Student: The target is a DUF5615 domain-containing protein from Methylobacterium.

Target sequence: MKLVVDMNLSIAWIDALERRGFTAAHWSTIGPQDATDEAIMEWARANGAIVLTRDLDFGAALTRNALIAPSVIQLRCGRVELERHLALVTRVLSEHGGPLEIGAIITIEDERVRVRILDPNPIS

Starting nanobody sequence: QLQLVESGGGLVQAGGSLRLSCTASGSTYMMGWFRQGPGKEREFVAYIYVNDGWTYYADSVKGRFTISRDNAKNTLYLQMNSLKSEDTAVYYCAAYPKGPDADLVWGKGTRVTVSS

Co-folded model of the target and the binder:
């Protein structure tokens, strides 16, 4: 399980996630600082990575474009507290691996976790 | 309101087998099993995707446990083989209900005890 951390979260998240046993990279080490959400998502999809972000635009783009990848974890909080929010994110990664593998938008808000599973098998 | 009812727990000797069942009262995207051993946090065991039967297992149970579902009965199963003392836990059925932004729903659990 591999994560790409968006520019709106600090690079401190990388060491924190790696100490918990997760592979992670901050976008600032991958591509341009002014990259579009679409560019970040395209990279994540090509590399099998989950996007970790504070922005709802990633989930909205997946829904709007009927995409099933990448999976996205969205932190909705006023202030990021690394230890507290790291615990929430790592619990999501541990408990919701099935949805994250198939394609999902997970939103973490005030200790609540909402899971929207993207339809990987449309009937045509 | 989605409800999940587990059954099939019991006492079994190491190396033995047991099958758990869980009946759901409504439509789901995905169903799964979790477990909580004595003094431990609840941990993931297995998922099944309802649409196509895709499965996902925790490494600790791969090759020993099989998750399956009977669509007609709306019933989830966990076949547990080659049981070890480490498998002793309360096993919880869990499901992602169909609908917007629904939380994961949990059953009450069924106890499995593996004795030497």
């Amino acid at each position: 399980m591999k994560l790409v951390v968006d520019m709106n979260l600090s690079i401190a998240w990388i060491d924190a996630l790696e100490r918990r046993g997760f592979t992670a990279a901050h976008w600032s080490t991958i591509g341009p600082q002014d990259a579009t959400d679409e560019a970040i998502m395209e990279w994540a999809r090509a590399n099998g990575a989950i996007v970790l972000t504070r922005d709802l635009d990633f989930g909205a783009a997946l829904t709007r474009n009927a995409l099933i990848a990448p999976s996205v974890i969205q932190l909705r909080c006023g202030r990021v507290e690394l230890e507290r929010h790291l615990a929430l994110v790592t619990r999501v990664l541990s408990e919701h691996g099935g949805p994250l593998e198939i394609g999902a938008i997970i939103t973490i808000e005030d200790e609540r976790v909402r899971v929207r599973i993207l339809d990987p098998n449309p009937i045509s | 309101q989605l409800q999940l009812v587990e059954s099939g727990g019991g006492l079994v000797q190491a190396g033995g087998s047991l099958r758990l069942s869980c009946t759901a009262s409504g439509s789901t995207y995905m169903m799964g099993w979790f477990r909580q051993g004595p003094g431990k946090e609840r941990e993931f065991v297995a998922y099944i995707y309802v649409n196509d039967g895709w499965t996902y297992y925790a490494d600790s149970v791969k090759g020993r446990f099989t998750i399956s579902r009977d669509n007609a009965k709306n019933t989830l199963y966990l076949q547990m083989n080659s049981l070890k003392s480490e498998d002793t836990a309360v096993y919880y059925c869990a499901a992602y209900p169909k609908g917007p932004d629904a939380d994961l729903v949990w059953g009450k659990g069924t106890r499995v005890t593996v004795s030497s």

Tutor: All structures and rankings here are predictions of the interface and its quality, untested by experiment.

Student: The first mutant carries Y29R, D101E and A102T. How does it fare?

Tutor: Binder Y29 rests on target I117, while binder D101 and A102 graze target R114 and V115, respectively. The mutant ranks better and becomes the parent sequence. R29 keeps the I117 contact and hydrogen-bonds to its backbone. Binder E101, one carbon longer, forms a salt bridge with target R114 and meets R116, while T102 makes a backbone-to-backbone hydrogen bond with V115. Any of these could contribute.

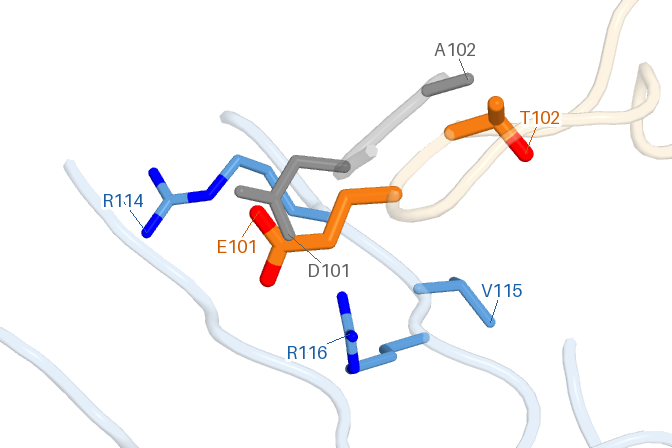
D101E and A102T beside target R114, V115 and R116, with old side chains gray, new ones orange and target residues blue. These views use one predicted model apiece and draw its polar contacts as dashes; the description keeps to bonds found in a majority of the models.

Student: What about Y47N alone?

Tutor: Binder Y47 hydrogen-bonds to the backbone of target E95 and lies against G98 and P99. This mutant ranks far worse, with no reliable docked arrangement. Asparagine is probably too short to reach that backbone, and it lacks a ring to cover the helix.

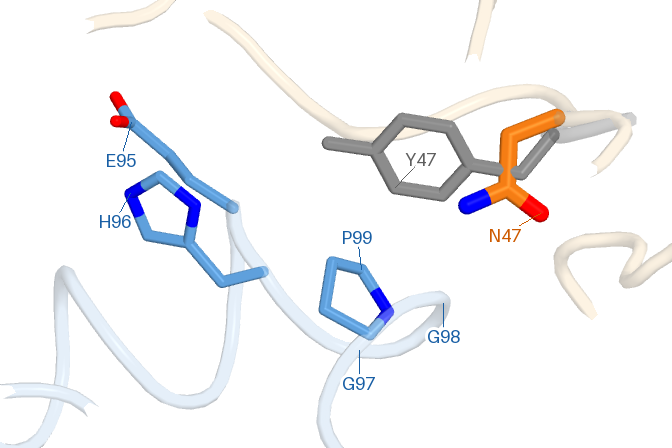
Y47N overlaid on the parent's pose, beside target E95, G98 and P99.

Student: And R29I?

Tutor: Binder R29 touches target I117 and bonds to its backbone. Isoleucine ranks better, so it joins the parent sequence. It loses the hydrogen bond but still sits against I117. A compact hydrophobic side chain may suit that nonpolar neighbour more than a flexible, charged one.

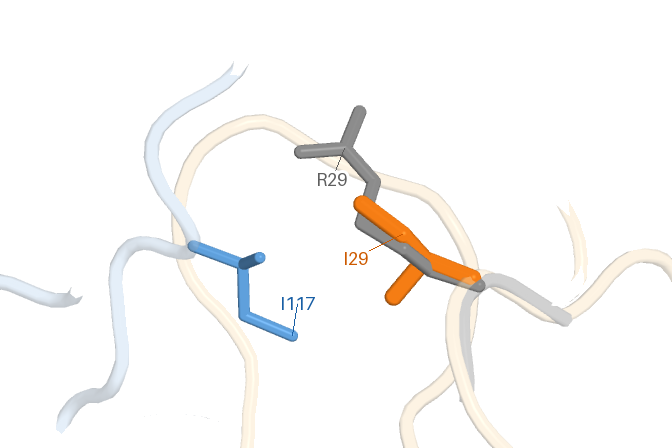
R29I beside target I117.

Student: What happens with N51H and Y56H?

Tutor: Binder N51 brushes target D119, and Y56 covers target G97, G98 and E101. The pair ranks far worse. H51 finds no lasting partner, and H56 only grazes target E101. The smaller, more polar ring at 56 probably covers the helix poorly, though either swap could be responsible.

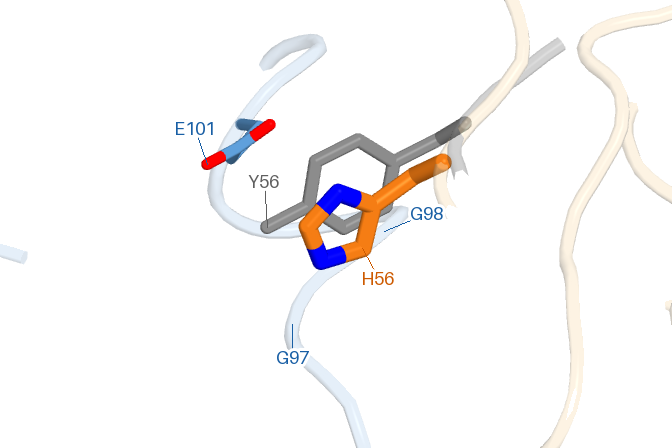
Y56H beside target G97, G98 and E101.

Student: How do N51S, W54T and T102S do together?

Tutor: Binder N51 lightly touches target D119, W54 lies across target G98, E101 and I102, and T102 has both packing and a backbone bond with V115. The ranking is far worse, and the binder cannot be placed with confidence. Losing tryptophan's broad surface is a plausible cause, but the swaps aren't separated.

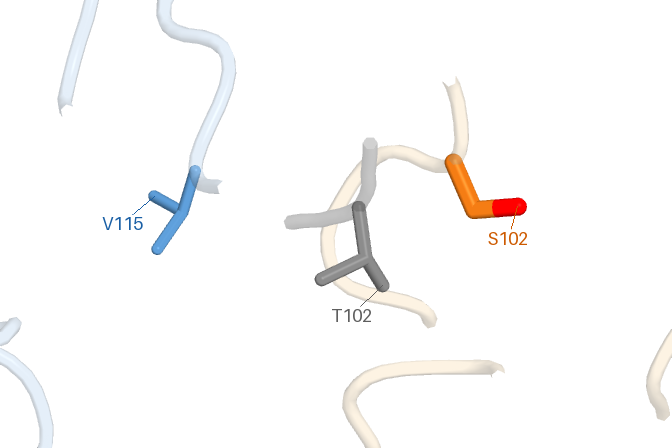
T102S beside target V115.

Student: Suppose the swaps are W54S, Y56H and D103T.

Tutor: Binder W54 and Y56 share the target helix around G98, and D103 leans on target V113. That mutant ranks worse. S54 has no stable contact, while H56 and T103 just reach target E101 and V113. Elsewhere, binder N51 gains a hydrogen bond to target D119 and K98 meets I123, apparently too little to replace the aromatic packing.

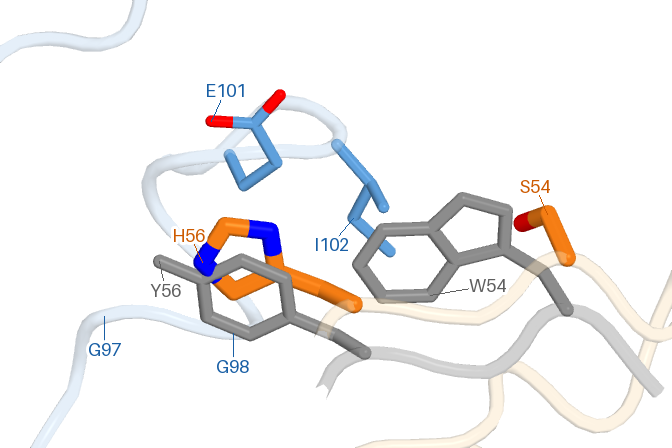
Y56H and W54S beside target G97, G98, E101 and I102.

Student: What do Y49F and N51F give?

Tutor: Binder Y49 sits on target I102, and N51 skims D119. Together the swaps rank worse. F49 keeps I102 and adds target P120, while F51 meets P120 and N121. Binder E101 shifts its packing from target R114 to R116. Both swaps remove hydrogen-bonding groups, which may matter beside this partly polar loop.

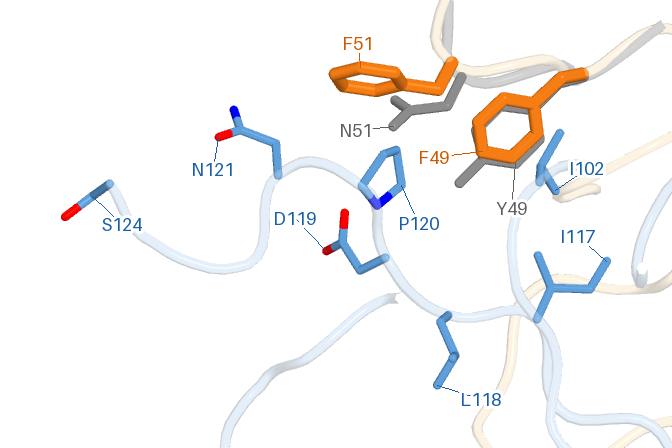
Y49F and N51F beside target I102, D119, P120 and N121.

Student: And W54H with E101L and L104Y?

Tutor: Binder W54 covers the target helix, binder E101 pairs with target R114, and L104 touches target H96. This combination ranks far worse and yields no dependable pose. Leucine cannot make the salt bridge, but the smaller ring at 54 or extra bulk at 104 could also hurt.

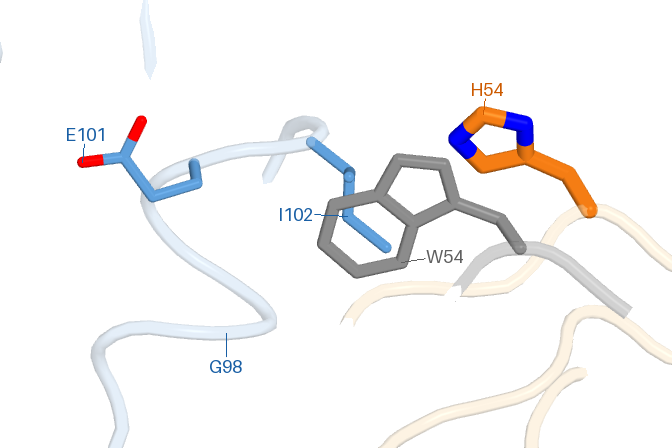
W54H beside target G98, E101 and I102.

Student: Where does a mutant with I29L, Y47S and D103H land?

Tutor: Binder I29 contacts target I117, Y47 holds the helix at E95, G98 and P99, and D103 meets V113. It ranks far worse, leaving the binding geometry uncertain. Serine, like asparagine, lacks tyrosine's ring and reach, so I suspect position 47 without excluding the others.

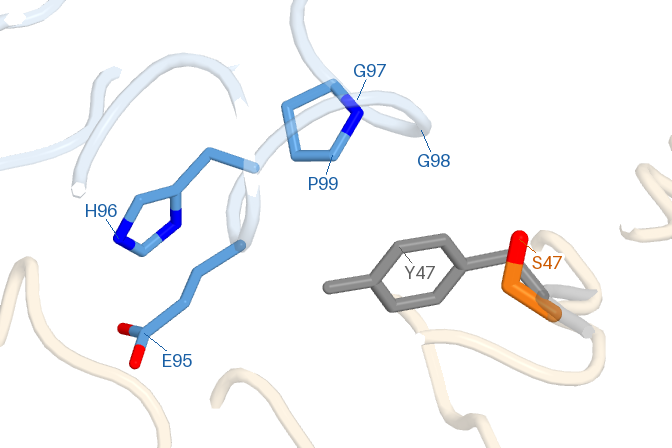
Y47S overlaid on the parent's pose, beside target E95, G98 and P99.

Student: What does T102W do by itself?

Tutor: Binder T102 nestles against target V115, their backbones hydrogen-bonded. With tryptophan, the design ranks far worse. W102 lies on target R116 instead, and the backbone bond disappears. Binder Y96 and L104 lose their packing against target H96, as does binder E101 against R114, despite new contacts farther along at target I117, D119 and N121. The bulky ring probably pushes the binder loop off the strand.

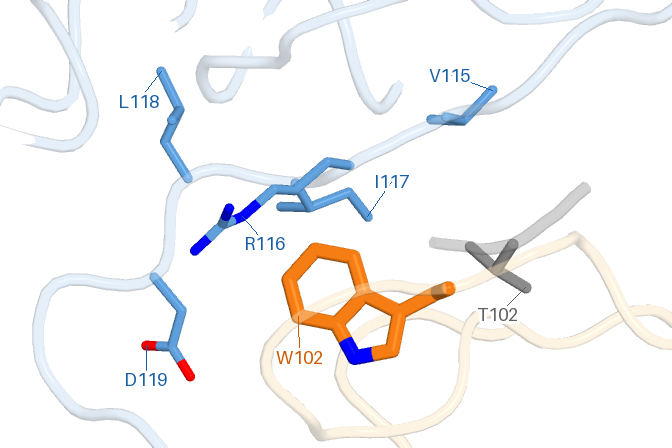
T102W beside the target stretch from V115 to D119.

Student: How about Y47R, Y56F and P100Y?

Tutor: Binder Y47 and Y56 lie on the target helix around G98, while P100 grazes target V115 and R116. The mutant ranks far worse, with no trustworthy placement. Arginine has length but no aromatic ring, which fits a need for tyrosine at 47, although the accompanying swaps cloud that reading.

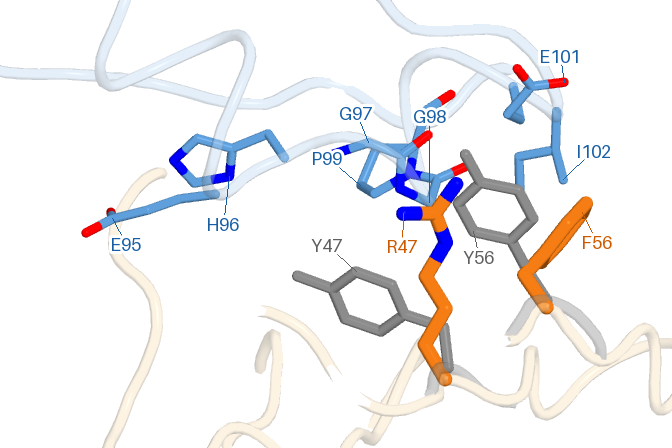
Y47R and Y56F overlaid on the parent's pose, beside target E95, G98, P99 and E101.

Student: And Y49R, W54N and T102L?

Tutor: Binder Y49 and W54 both touch target I102, and T102 pairs with target V115. These swaps rank far worse, and no convincing complex emerges. Replacing both rings with polar side chains may leave I102 poorly covered, and leucine may crowd the strand, but there are no contacts to confirm either idea.

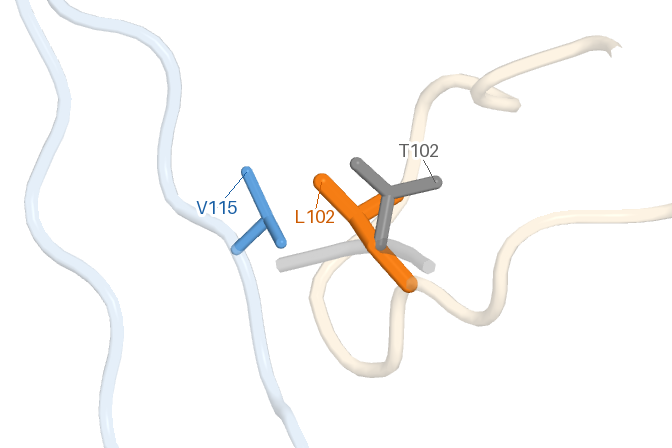
T102L overlaid on the parent's pose, beside target V115.

Student: What comes of M30I and Y56D?

Tutor: Binder M30 contacts target G98, P99 and I102, and Y56 spans target G97, G98 and E101. The result ranks far worse. I30 now touches P99 and I117, while D56 puts a negative charge near target E101. Binder W54 also loses G98, and binder E101 its packing on R114. Charge repulsion is a likely contributor, perhaps alongside losing methionine's flexible reach.

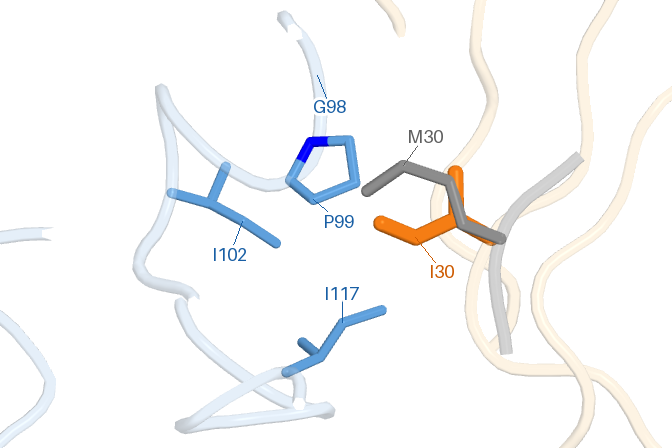
M30I beside target G98, P99, I102 and I117.

Student: How do Y96W and D103L compare with the parent sequence?

Tutor: Binder Y96 hydrogen-bonds to target H96 and fits against it, P99, V115 and I117; binder D103 touches V113. They rank far worse. W96 keeps the bond but loses V115, and L103 scarcely reaches V113. Binder Y47 moves its hydrogen bond from the backbone of target E95 to that of G98 and leaves P99. The larger ring may shift the binder's seating, though D103L could share the blame.

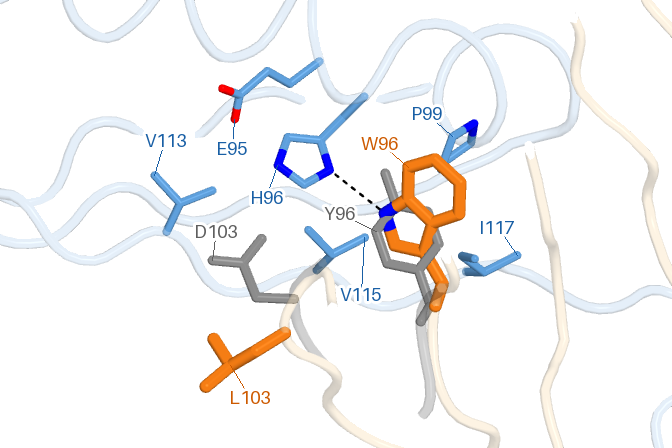
Y96W and D103L beside target H96, P99, V113, V115 and I117.

Student: What about I29F, W54Y and D103I?

Tutor: Binder I29 meets target I117, W54 spans target G98, E101 and I102, and D103 rests on V113. This mutant ranks far worse. F29 retains I117, but Y54 keeps only I102, I103 hardly contacts V113, and binder Y56 loses G98. Thinner helix coverage or the lost charge at 103 might explain it.

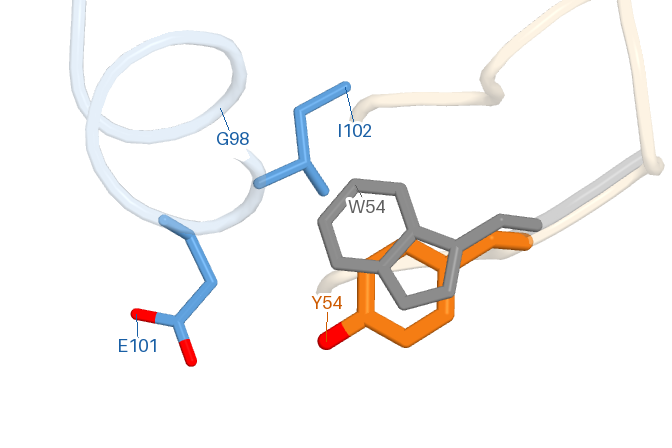
W54Y beside target G98, E101 and I102.

Student: And W54T and T102S, this time keeping N51?

Tutor: In the parent sequence, W54 covers the target helix and T102 lies along target V115. The pair ranks far worse, so N51S isn't needed for such a drop. T54 makes no consistent contact, and S102 keeps the backbone bond without the packing. Binder E101 loses packing on target R114, though K98 gains a salt bridge to D119. The missing tryptophan surface seems the likelier cause.

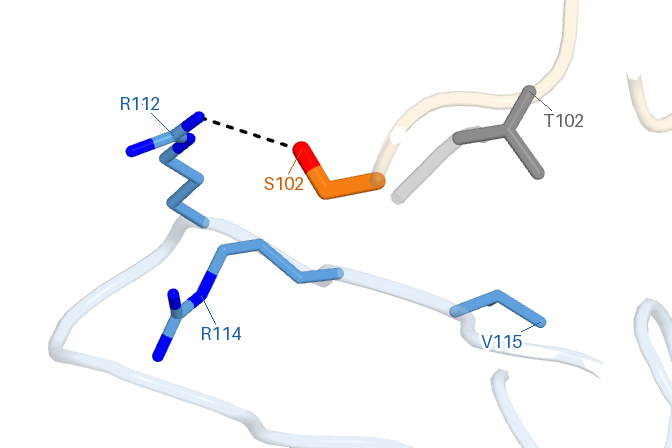
T102S beside target R112, R114 and V115.

Student: What happens with W54K and Y56F?

Tutor: Binder W54 and Y56 together cover target G97, G98, E101 and I102. The mutant ranks about the same, and the parent sequence stays. K54 only brushes I102, while F56 settles on target E101 and I102. So tryptophan is replaceable in this setting. Phenylalanine may take over some packing, and lysine's charge may suit nearby target E101, although no salt bridge appears.

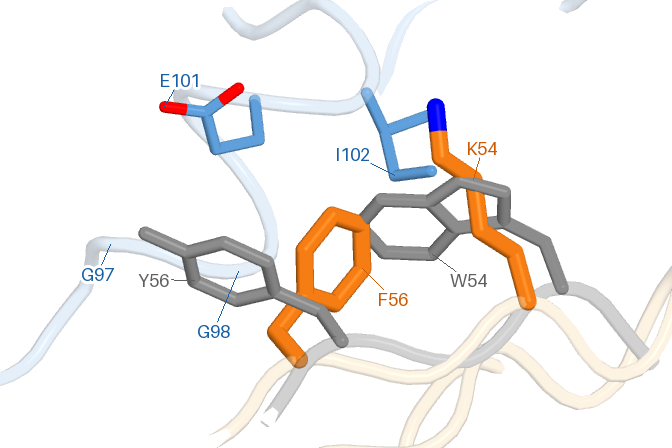
Y56F and W54K beside target G97, G98, E101 and I102.

Student: How do T102V and D103E fare?

Tutor: Binder T102 touches target V115 and bonds to its backbone, and D103 leans on V113. This mutant ranks better and becomes the parent sequence. V102, similar in shape to threonine, preserves the backbone bond. E103 forms a salt bridge with target R112 and lies against R114. Glutamate's extra reach plausibly helps, but neither swap is tested alone.

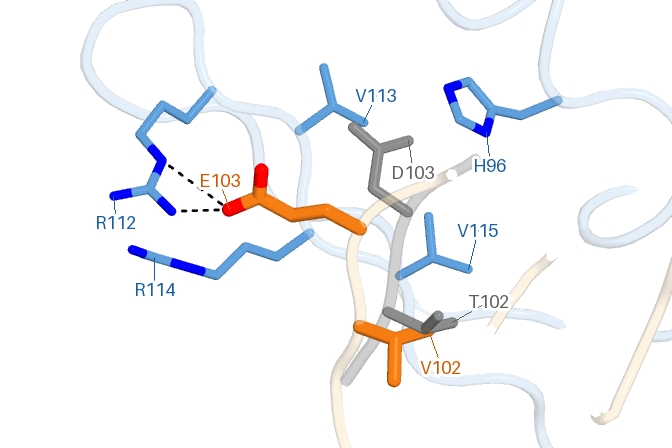
T102V and D103E beside target R112, V113, R114 and V115.

Student: Which design is best overall?

Tutor: That one. It carries Y29I, D101E, A102V and D103E relative to the start, ranks far better than the start, and has a confidently predicted interface.

Final sequence: QLQLVESGGGLVQAGGSLRLSCTASGSTIMMGWFRQGPGKEREFVAYIYVNDGWTYYADSVKGRFTISRDNAKNTLYLQMNSLKSEDTAVYYCAAYPKGPEVELVWGKGTRVTVSS

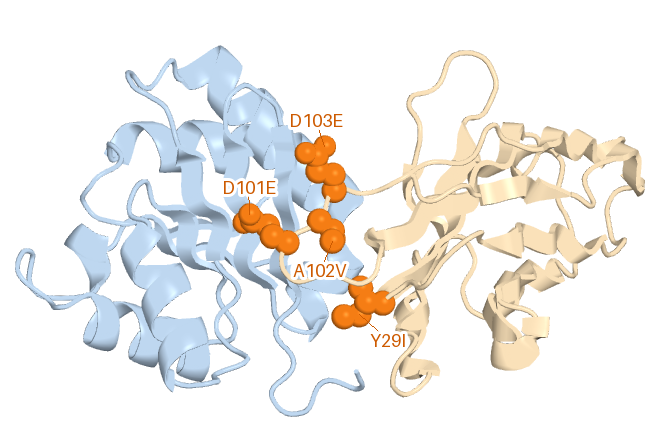
The whole final complex, with the target pale blue, the binder pale orange and side chains that differ from the start as orange spheres.

Student: So what does this target want from a binder?

Tutor: The predictions favor broad aromatic and hydrophobic cover over the target helix from E95 to I102, where glycines leave room for rings to approach. Binder Y47 has the clearest support, since replacing it alone is very costly. M30, F34, Y49, W54, Y56 and L104 complete that cover, and binder Y96 bridges helix and strand.

Along the target strand, they favor a compact hydrophobic residue at binder 29 against I117, and a small branched one at 102 that preserves the backbone bond to V115. The best design also sets glutamates at binder 101 and 103 beside target R114 and R112, and keeps polar groups at 49 and 51 that hydrogen-bond to target D119.

They argue against losing tyrosine at binder 47 or putting a bulky ring at 102. Less certainly, because the swaps come in groups, they disfavor small polar residues at 54, histidine or aspartate at 56, and a larger ring at 96. New contacts around the target's D119 loop do not appear to compensate for loosening the helix or strand contacts.